# Mutating a nanobody against the quinol monooxygenase YgiN

This site on bacterial YgiN posed a mixed chemical problem. Its helices and strands placed acidic and basic side chains beside aromatic rings, aliphatic groups and exposed backbone. A binder had to cover the nonpolar surface while finding partners for the polar groups it buried.

Target sequence: MGRVVIACYAPRAGREEELHHLAREHVPRLRAEGLVTGREPIISVATDGTVVEVFEWVSEAAIAAAHESAAVRAMWDEFERVSTYVPIGSLTEAARLFSEFAPLPSVSATPPPGHE

Starting nanobody: QVQLVESGGGSVQAGGSLRLSCAASGNIYSNMVIGWFRQAPGKEREGVAALVRNTGTTYYADSVKGRFTVSLDNAKNTVYLQMNSLKPEDTALYYCAAAYPGGGIGDLEPKYYSYWGQGTQVTVSA

Modelled complex:
């Protein structure tokens, strides 16, 4: 089993749709580099517009390798232009007994299993 | 490209204080993590303290909690490490480092940091 992380991306003003597109591409681009497992990410949206992604790295070594990958750094440059990272604890939902988020809107696909 | 320059090292008696500075320049991300690391002769480099630039969130190694404080002067792009109650065990070469914002675990883990300064020596006499 790898390392499961929760990443929270607060969109910069007017860049919400750009962030949504990047979020959908994030795990596929990491998978192309062999850095994540076959587990599909869960991507959702908080009430303040923050995108919340749960995904799985293959290992701590894969996370370290990502920090040195030109392809991954280029992707993280794209995220920097459209968003800032925030801790999940800063979200209103994180203070509730169950943290509820809306699913990231589908573009044209059947919803992933188990979504609400 | 990020350039990091440490300063403020020196020699001090046990119980003394020093303040290290890390001046950052170049292509600095709002989301970057700036960390302080140290390496004593014959030992592995270890994390001391880190600060997330945009949130001000801080992390400390257990060995320095309550004695060291990391802070940011955002206008100068400078991160400080205030070191109080210094012990001989704190003697080391101290490095400033910067990590890309992104998926990393262990804000005090050297392997997640991409940019490194040249280091500044801290020597604490018994």
């Amino acid at each position: 089993m790898g390392r499961v992380v929760i990443a929270c991306y607060a969109p910069r003003a007017g860049r919400e749709e750009e962030l949504h597109h990047l979020a959908r591409e994030h795990v596929p681009r990491l998978r192309a580099e062999g850095l994540v497992t076959g587990r599909e990410p869960i991507i959702s949206v908080a009430t303040d517009g923050t995108v919340v992604e749960v995904f799985e790295w293959v290992s701590e070594a894969a996370i370290a390798a990502a920090h040195e990958s030109a392809a991954v750094r280029a992707m993280w440059d794209e995220f920097e232009r459209v968003s800032t990272y925030v801790p999940i604890g800063s979200l209103t939902e994180a203070a509730r007994l169950f943290s509820e988020f809306a699913p990231l809107p589908s573009v044209s696909a059947t919803p992933p299993p188990g979504h609400e | 490209q990020v350039q990091l320059v440490e300063s403020g090292g020196g020699s001090v008696q046990a119980g003394g204080s020093l303040r290290l500075s890390c001046a950052a320049s170049g292509n600095i991300y709002s989301n970057m993590v700036i960390g302080w690391f140290r390496q004593a002769p014959g030992k592995e480099r270890e994390g001391v303290a880190a600060l997330v630039r945009n949130t001000g969130t801080t992390y400390y190694a257990d060995s320095v909690k309550g004695r060291f404080t990391v802070s940011l002067d955002n206008a100068k792009n400078t991160v400080y490490l205030q070191m109080n109650s210094l012990k001989p065990e704190d003697t080391a070469l101290y490095y400033c480092a910067a990590a890309y914002p992104g998926g990393g675990i262990g804000d005090l883990e050297p392997k997640y940091y991409s940019y490194w300064g040249q280091g500044t020596q801290v020597t604490v006499s018994a």

Numbering is sequential along each chain rather than following an antibody scheme. All structures and binding effects here were a model's predictions, not measurements. Each mutant was built on, and compared with, the best design so far, called the incumbent.

## K111R

The predicted outcome of K111R was no real change in binding. In CDR3, arginine reproduced lysine's salt bridge to target E60 and its contact with A64. A backbone hydrogen bond from binder G103 to target W57 disappeared at no evident cost. The starting design remained the incumbent.

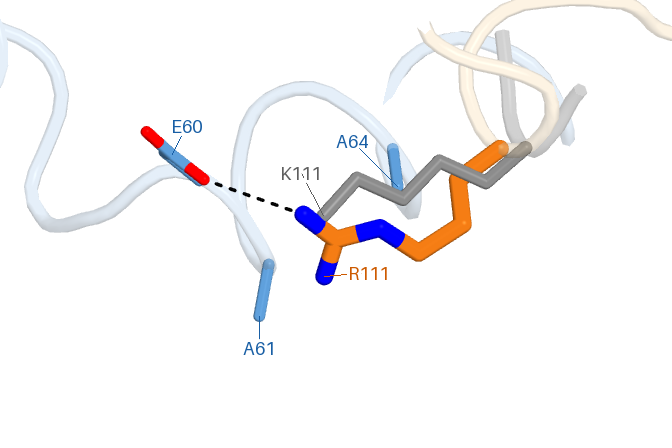
K111R near target E60, A61 and A64, with the old side chain gray, the new one orange and target residues blue. Dashes in these pictures mark polar contacts in a single prediction; some don't hold up in repeat predictions, and the text doesn't count them.

## G103S

The computed verdict on G103S was a large loss of binding, and the mutant could not be placed reliably on the target. This CDR3 glycine had bonded to target W57 through its backbone. Since that bond had seemed dispensable, serine more likely crowded the site or disfavored a loop shape open to glycine.

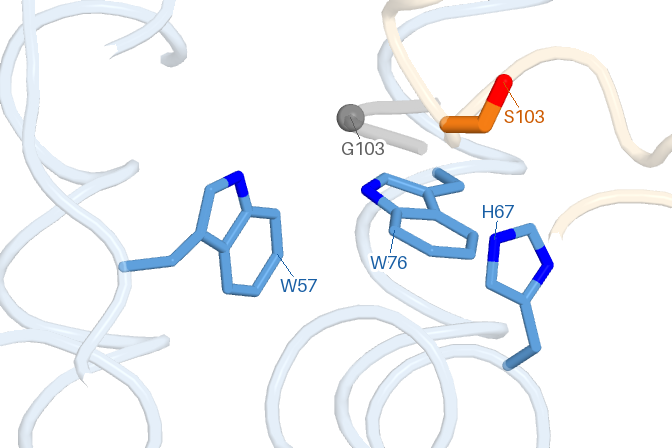
G103S with target W57, H67 and W76.

## S30T and N31H

This double mutant was predicted to bind far more weakly, with no dependable binding mode. In CDR1, S30 had hydrogen-bonded to target R12 and E80, while N31 had bonded to E80 and the Y85 backbone. Bulkier side chains may have disrupted this network, though neither mutation could be blamed individually.

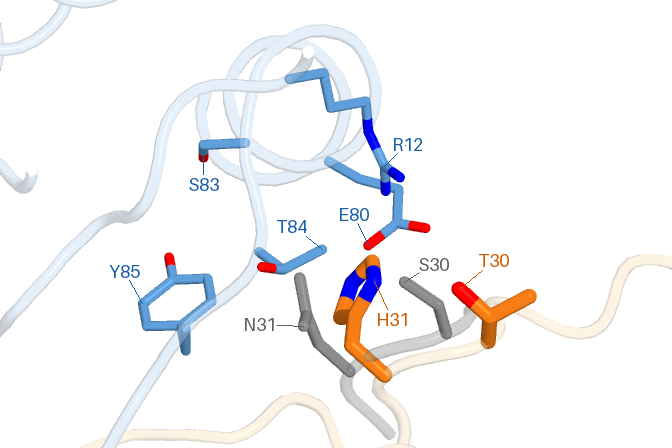
S30T and N31H, laid onto the earlier design's pose, with target R12, E80, S83, T84 and Y85.

## S114D

For S114D, predicted binding improved. The CDR3 serine had hydrogen-bonded to target E68, R73 and the H67 backbone; aspartate instead bonded to H67 and rested against it. Binder Y100 gained a hydrogen bond to target R73, while binder Y112 lost its packing on H67 and G103 its bond to W57. A carboxylate plausibly suited the neighboring histidine and arginine. This mutant became the incumbent.

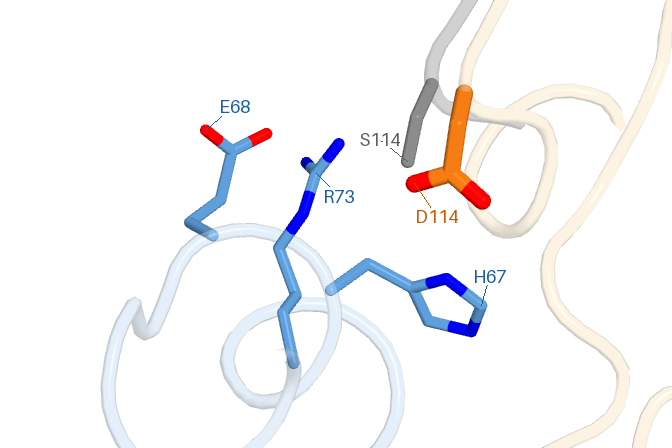
S114D with target H67, E68 and R73.

## T57F

With T57F, the target was expected to be held equally tightly. The CDR2 threonine had only grazed target P87, and phenylalanine found no lasting contact, so its added hydrophobic surface apparently went unused. The incumbent stood.

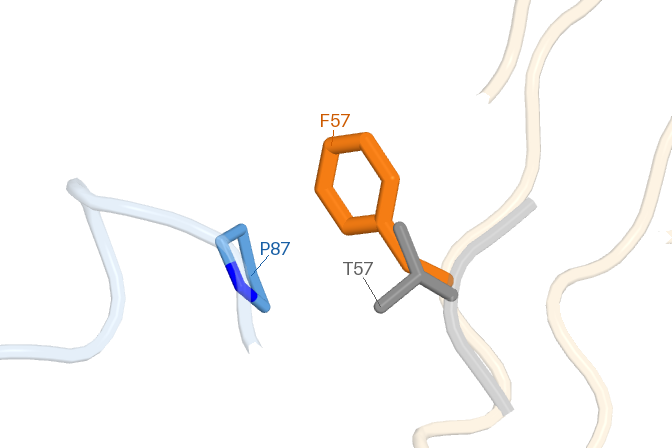
T57F with target P87.

## G102L and Y112L

Swapping in G102L and Y112L left a much weaker predicted binder. In CDR3, L102 leaned on target W76 and Y85, which glycine had scarcely reached. L112 kept tyrosine's contacts with target I63 and A64 and its backbone bond to H67, but binder K111 lost its salt bridge to E60. Strain from replacing glycine or removal of the aromatic ring could each have outweighed the new packing.

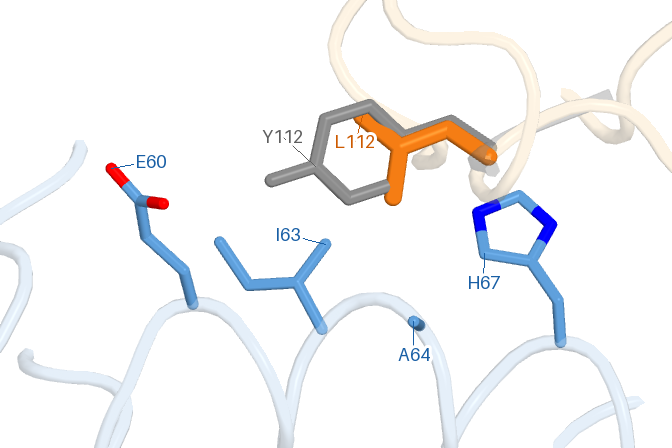
Y112L with target E60, I63, A64 and H67.

## Y100H

The modelled result of Y100H was a loss of binding. This CDR3 tyrosine had lain against target R73 and W76 and hydrogen-bonded to R73. Histidine retained only W76, suggesting that it was too short to serve both. Binder N31 also lost a backbone bond to target E80.

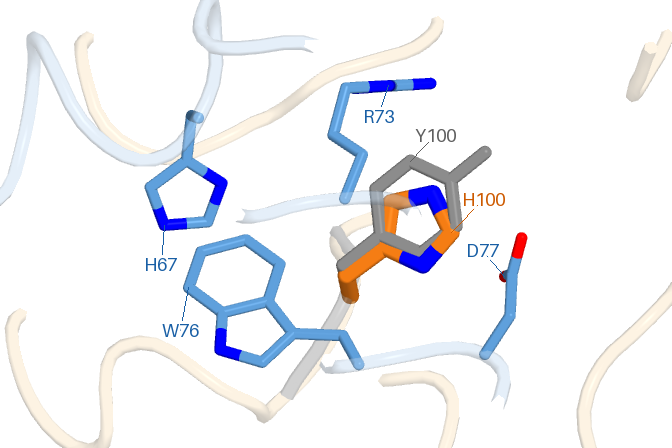
Y100H with target H67, R73, W76 and D77.

## P101D

The prediction for P101D was a large loss, with no trustworthy placement on the target. Proline had sat against target Y85. Aspartate removed a backbone constraint from CDR3 and introduced charge at a nonpolar contact, either of which might have hurt.

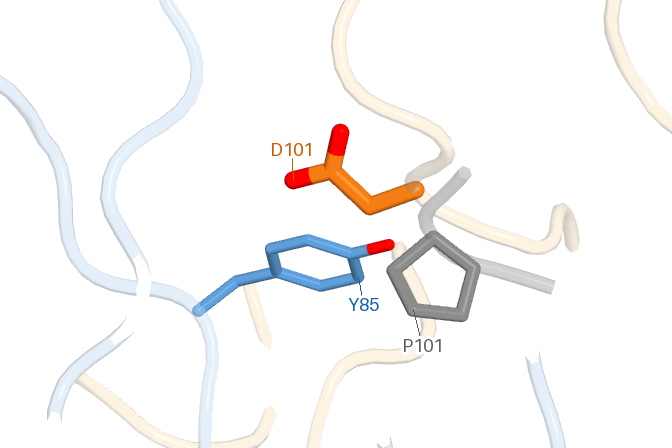
P101D with target Y85.

## Y112F

The Y112F mutant's computed binding was on par with the incumbent's. Phenylalanine preserved the packing on target I63 and A64 and the backbone bond to H67, and also touched E60. The tyrosine hydroxyl thus seemed unnecessary, but with no gain the incumbent stayed.

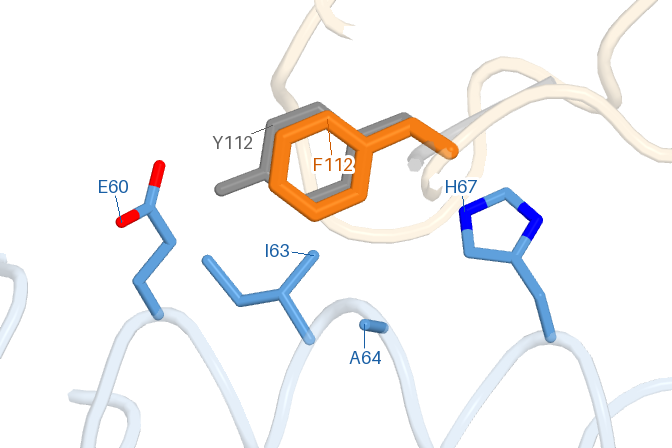
Y112F with target E60, I63, A64 and H67.

## P110A

For P110A, predicted binding persisted unchanged. Neither residue made sustained contact with the target, and CDR3 apparently did not need proline's rigidity here. The mutation was not kept.

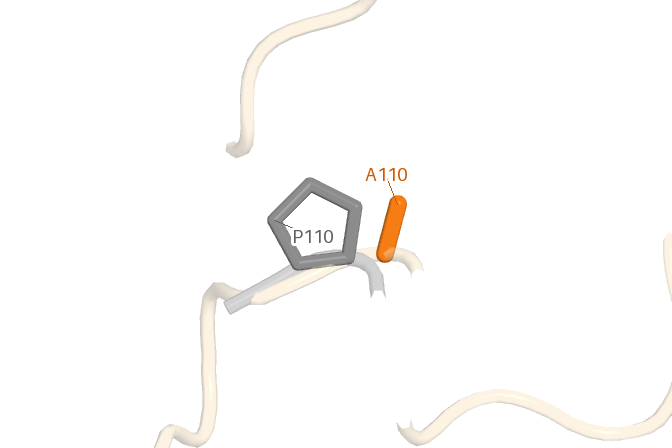
P110A, with no target residue close enough to be drawn.

## Y115Q

With Y115Q, the target was predicted to be held more weakly. The CDR3 tyrosine had hydrogen-bonded to target R73, whereas glutamine made no stable contact. Binder Y100 also came away from target W76, suggesting that Y115 helped position that ring.

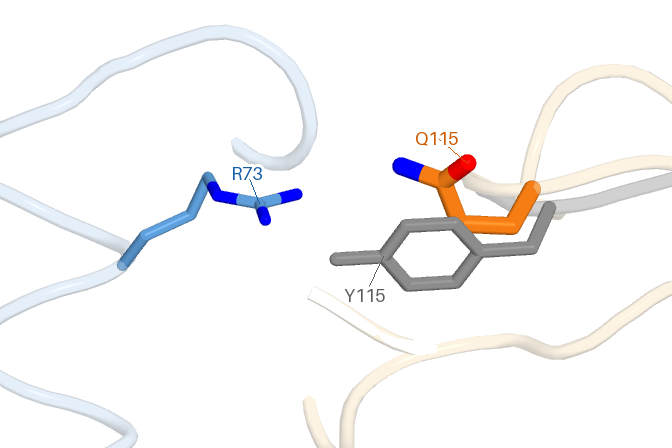
Y115Q with target R73.

## Y29S

Introducing Y29S produced a far weaker binder in the model. The CDR1 tyrosine had hydrogen-bonded to target D77 and covered both D77 and E80. Serine managed only a bond to E80, and binder N31 lost its backbone bond to that residue. A hydroxyl alone apparently could not replace the ring's reach and surface.

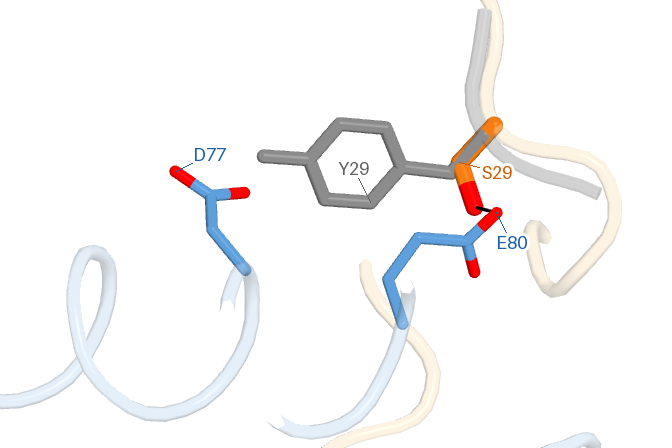
Y29S with target D77 and E80.

## Y100T

The expected outcome of Y100T was a loss of binding. Like histidine, threonine still touched target W76 but gave up R73, and binder N31 again lost its backbone bond to target E80. Both replacements pointed to a need for tyrosine's length.

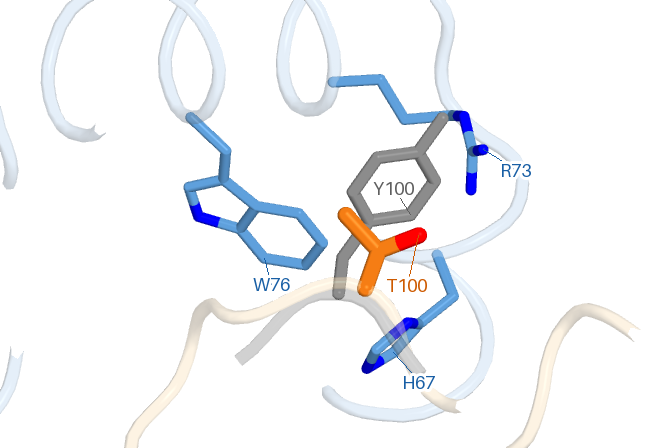
Y100T with target H67, R73 and W76.

## N54S and K111R

The computed verdict on N54S with K111R was a gain. In the incumbent, CDR2 residue N54 had rested on target T84; the shorter serine hydrogen-bonded to the Y85 backbone instead. R111 kept lysine's contacts with target E60 and A64. K111R had been neutral in the starting design, making serine the likelier contributor, although N54S was never tried alone. Both mutations entered the incumbent.

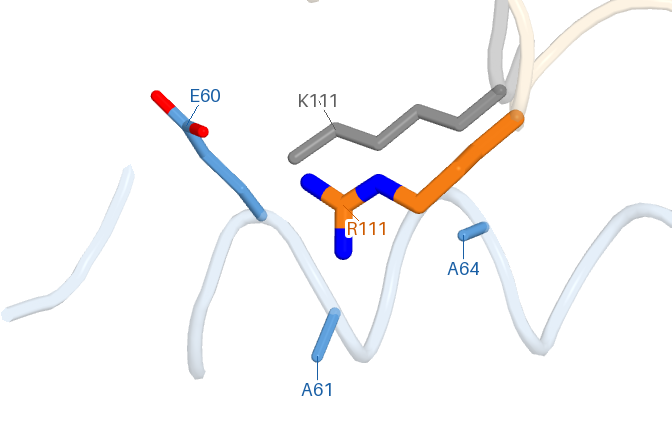
K111R with target E60, A61 and A64.

## N31I

The N31I mutant's predicted binding was far weaker than the incumbent's, and no reliable complex emerged. Asparagine had hydrogen-bonded to target E80 and the backbones of S83 and Y85, while lying against T84 and Y85. Isoleucine's branched hydrocarbon side chain offered no hydrogen bonds and probably left those polar groups unsatisfied.

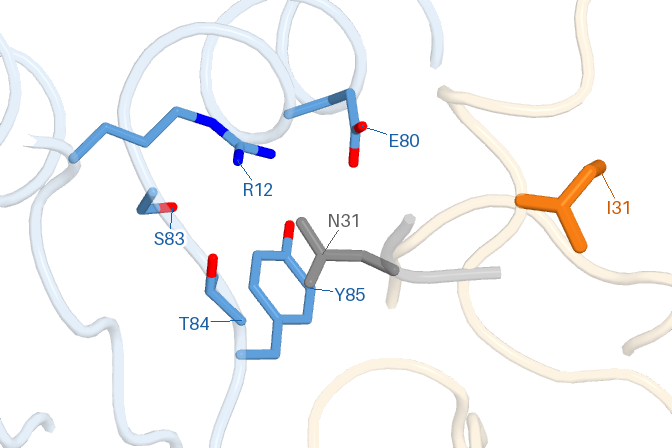
N31I, laid onto the earlier design's pose, with target R12, E80, S83, T84 and Y85.

## T57S and P101F

For T57S with P101F, modelled binding deteriorated. S57 lost threonine's faint contact with target P87, F101 met target Y85 as proline had, and binder G103 regained its bond to target W57. These contacts did not explain the decline. Losing proline's constraint would fit the P101D result too, but the pair left the cause unresolved.

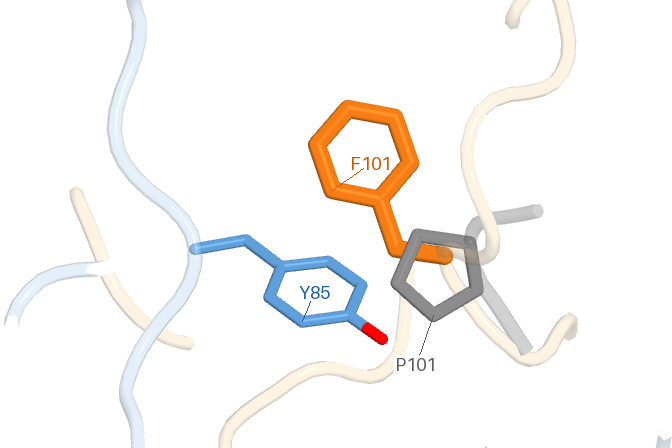
P101F with target Y85.

## M32F

With M32F, the target was expected to be held more tightly, although neither side chain at this CDR1 position engaged it steadily. Elsewhere, binder Y100 gained a hydrogen bond to target D77, the G102 backbone bonded to target W57, and binder D107 formed a salt bridge with target R3. Meanwhile, Y100 stopped packing on target R73 and R111 lost its salt bridge to E60. Phenylalanine may have acted indirectly by reshaping the loops. This mutant became the incumbent.

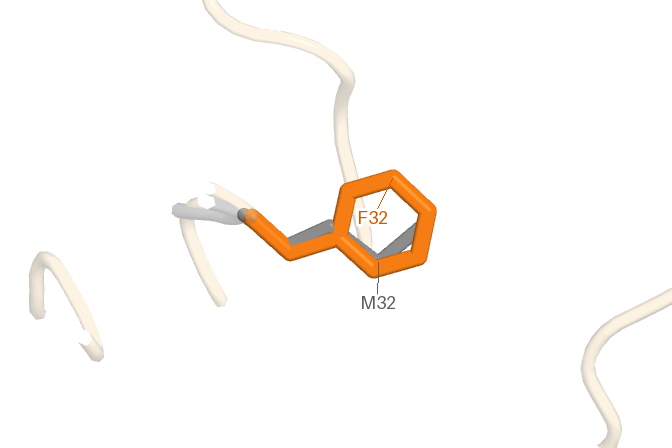
M32F, with no target residue close enough to be drawn.

## The final design and what the target favored

The best design overall carried M32F, N54S, K111R and S114D. It was predicted to bind far better than the starting nanobody, with a confidently modelled interface.

Final nanobody: QVQLVESGGGSVQAGGSLRLSCAASGNIYSNFVIGWFRQAPGKEREGVAALVRSTGTTYYADSVKGRFTVSLDNAKNTVYLQMNSLKPEDTALYYCAAAYPGGGIGDLEPRYYDYWGQGTQVTVSA

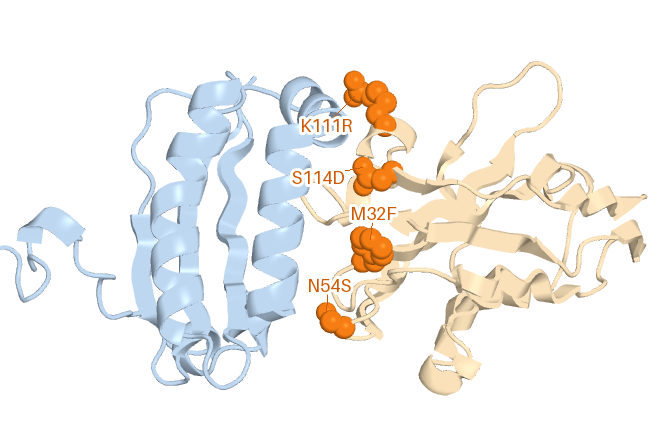
The final complex, with the target pale blue, the binder pale orange and side chains that differ from the start as orange spheres.

The predictions favored a CDR1 with tyrosine at 29 covering target D77 and E80, and small polar residues at 30 and 31 bonding to target R12, E80 and the strand backbone. Beside them, phenylalanine at binder position 32 seemed to help indirectly, and serine at 54 suited the target's Y85 backbone.

In CDR3, they favored tyrosine at 100 against target W76, proline at 101 against Y85, and glycine at 103 and perhaps 102. Either tyrosine or phenylalanine at 112 served over target I63 and A64. Aspartate at 114 and tyrosine at 115 engaged target R73, the aspartate through a salt bridge in the final model. Binder positions 57 and 110 tolerated the single changes tried, and 111 accepted lysine or arginine.

The predictions argued against shrinking the tyrosines at 29, 100 and 115, making 31 hydrophobic, putting an acid at 101, or giving 103 a side chain.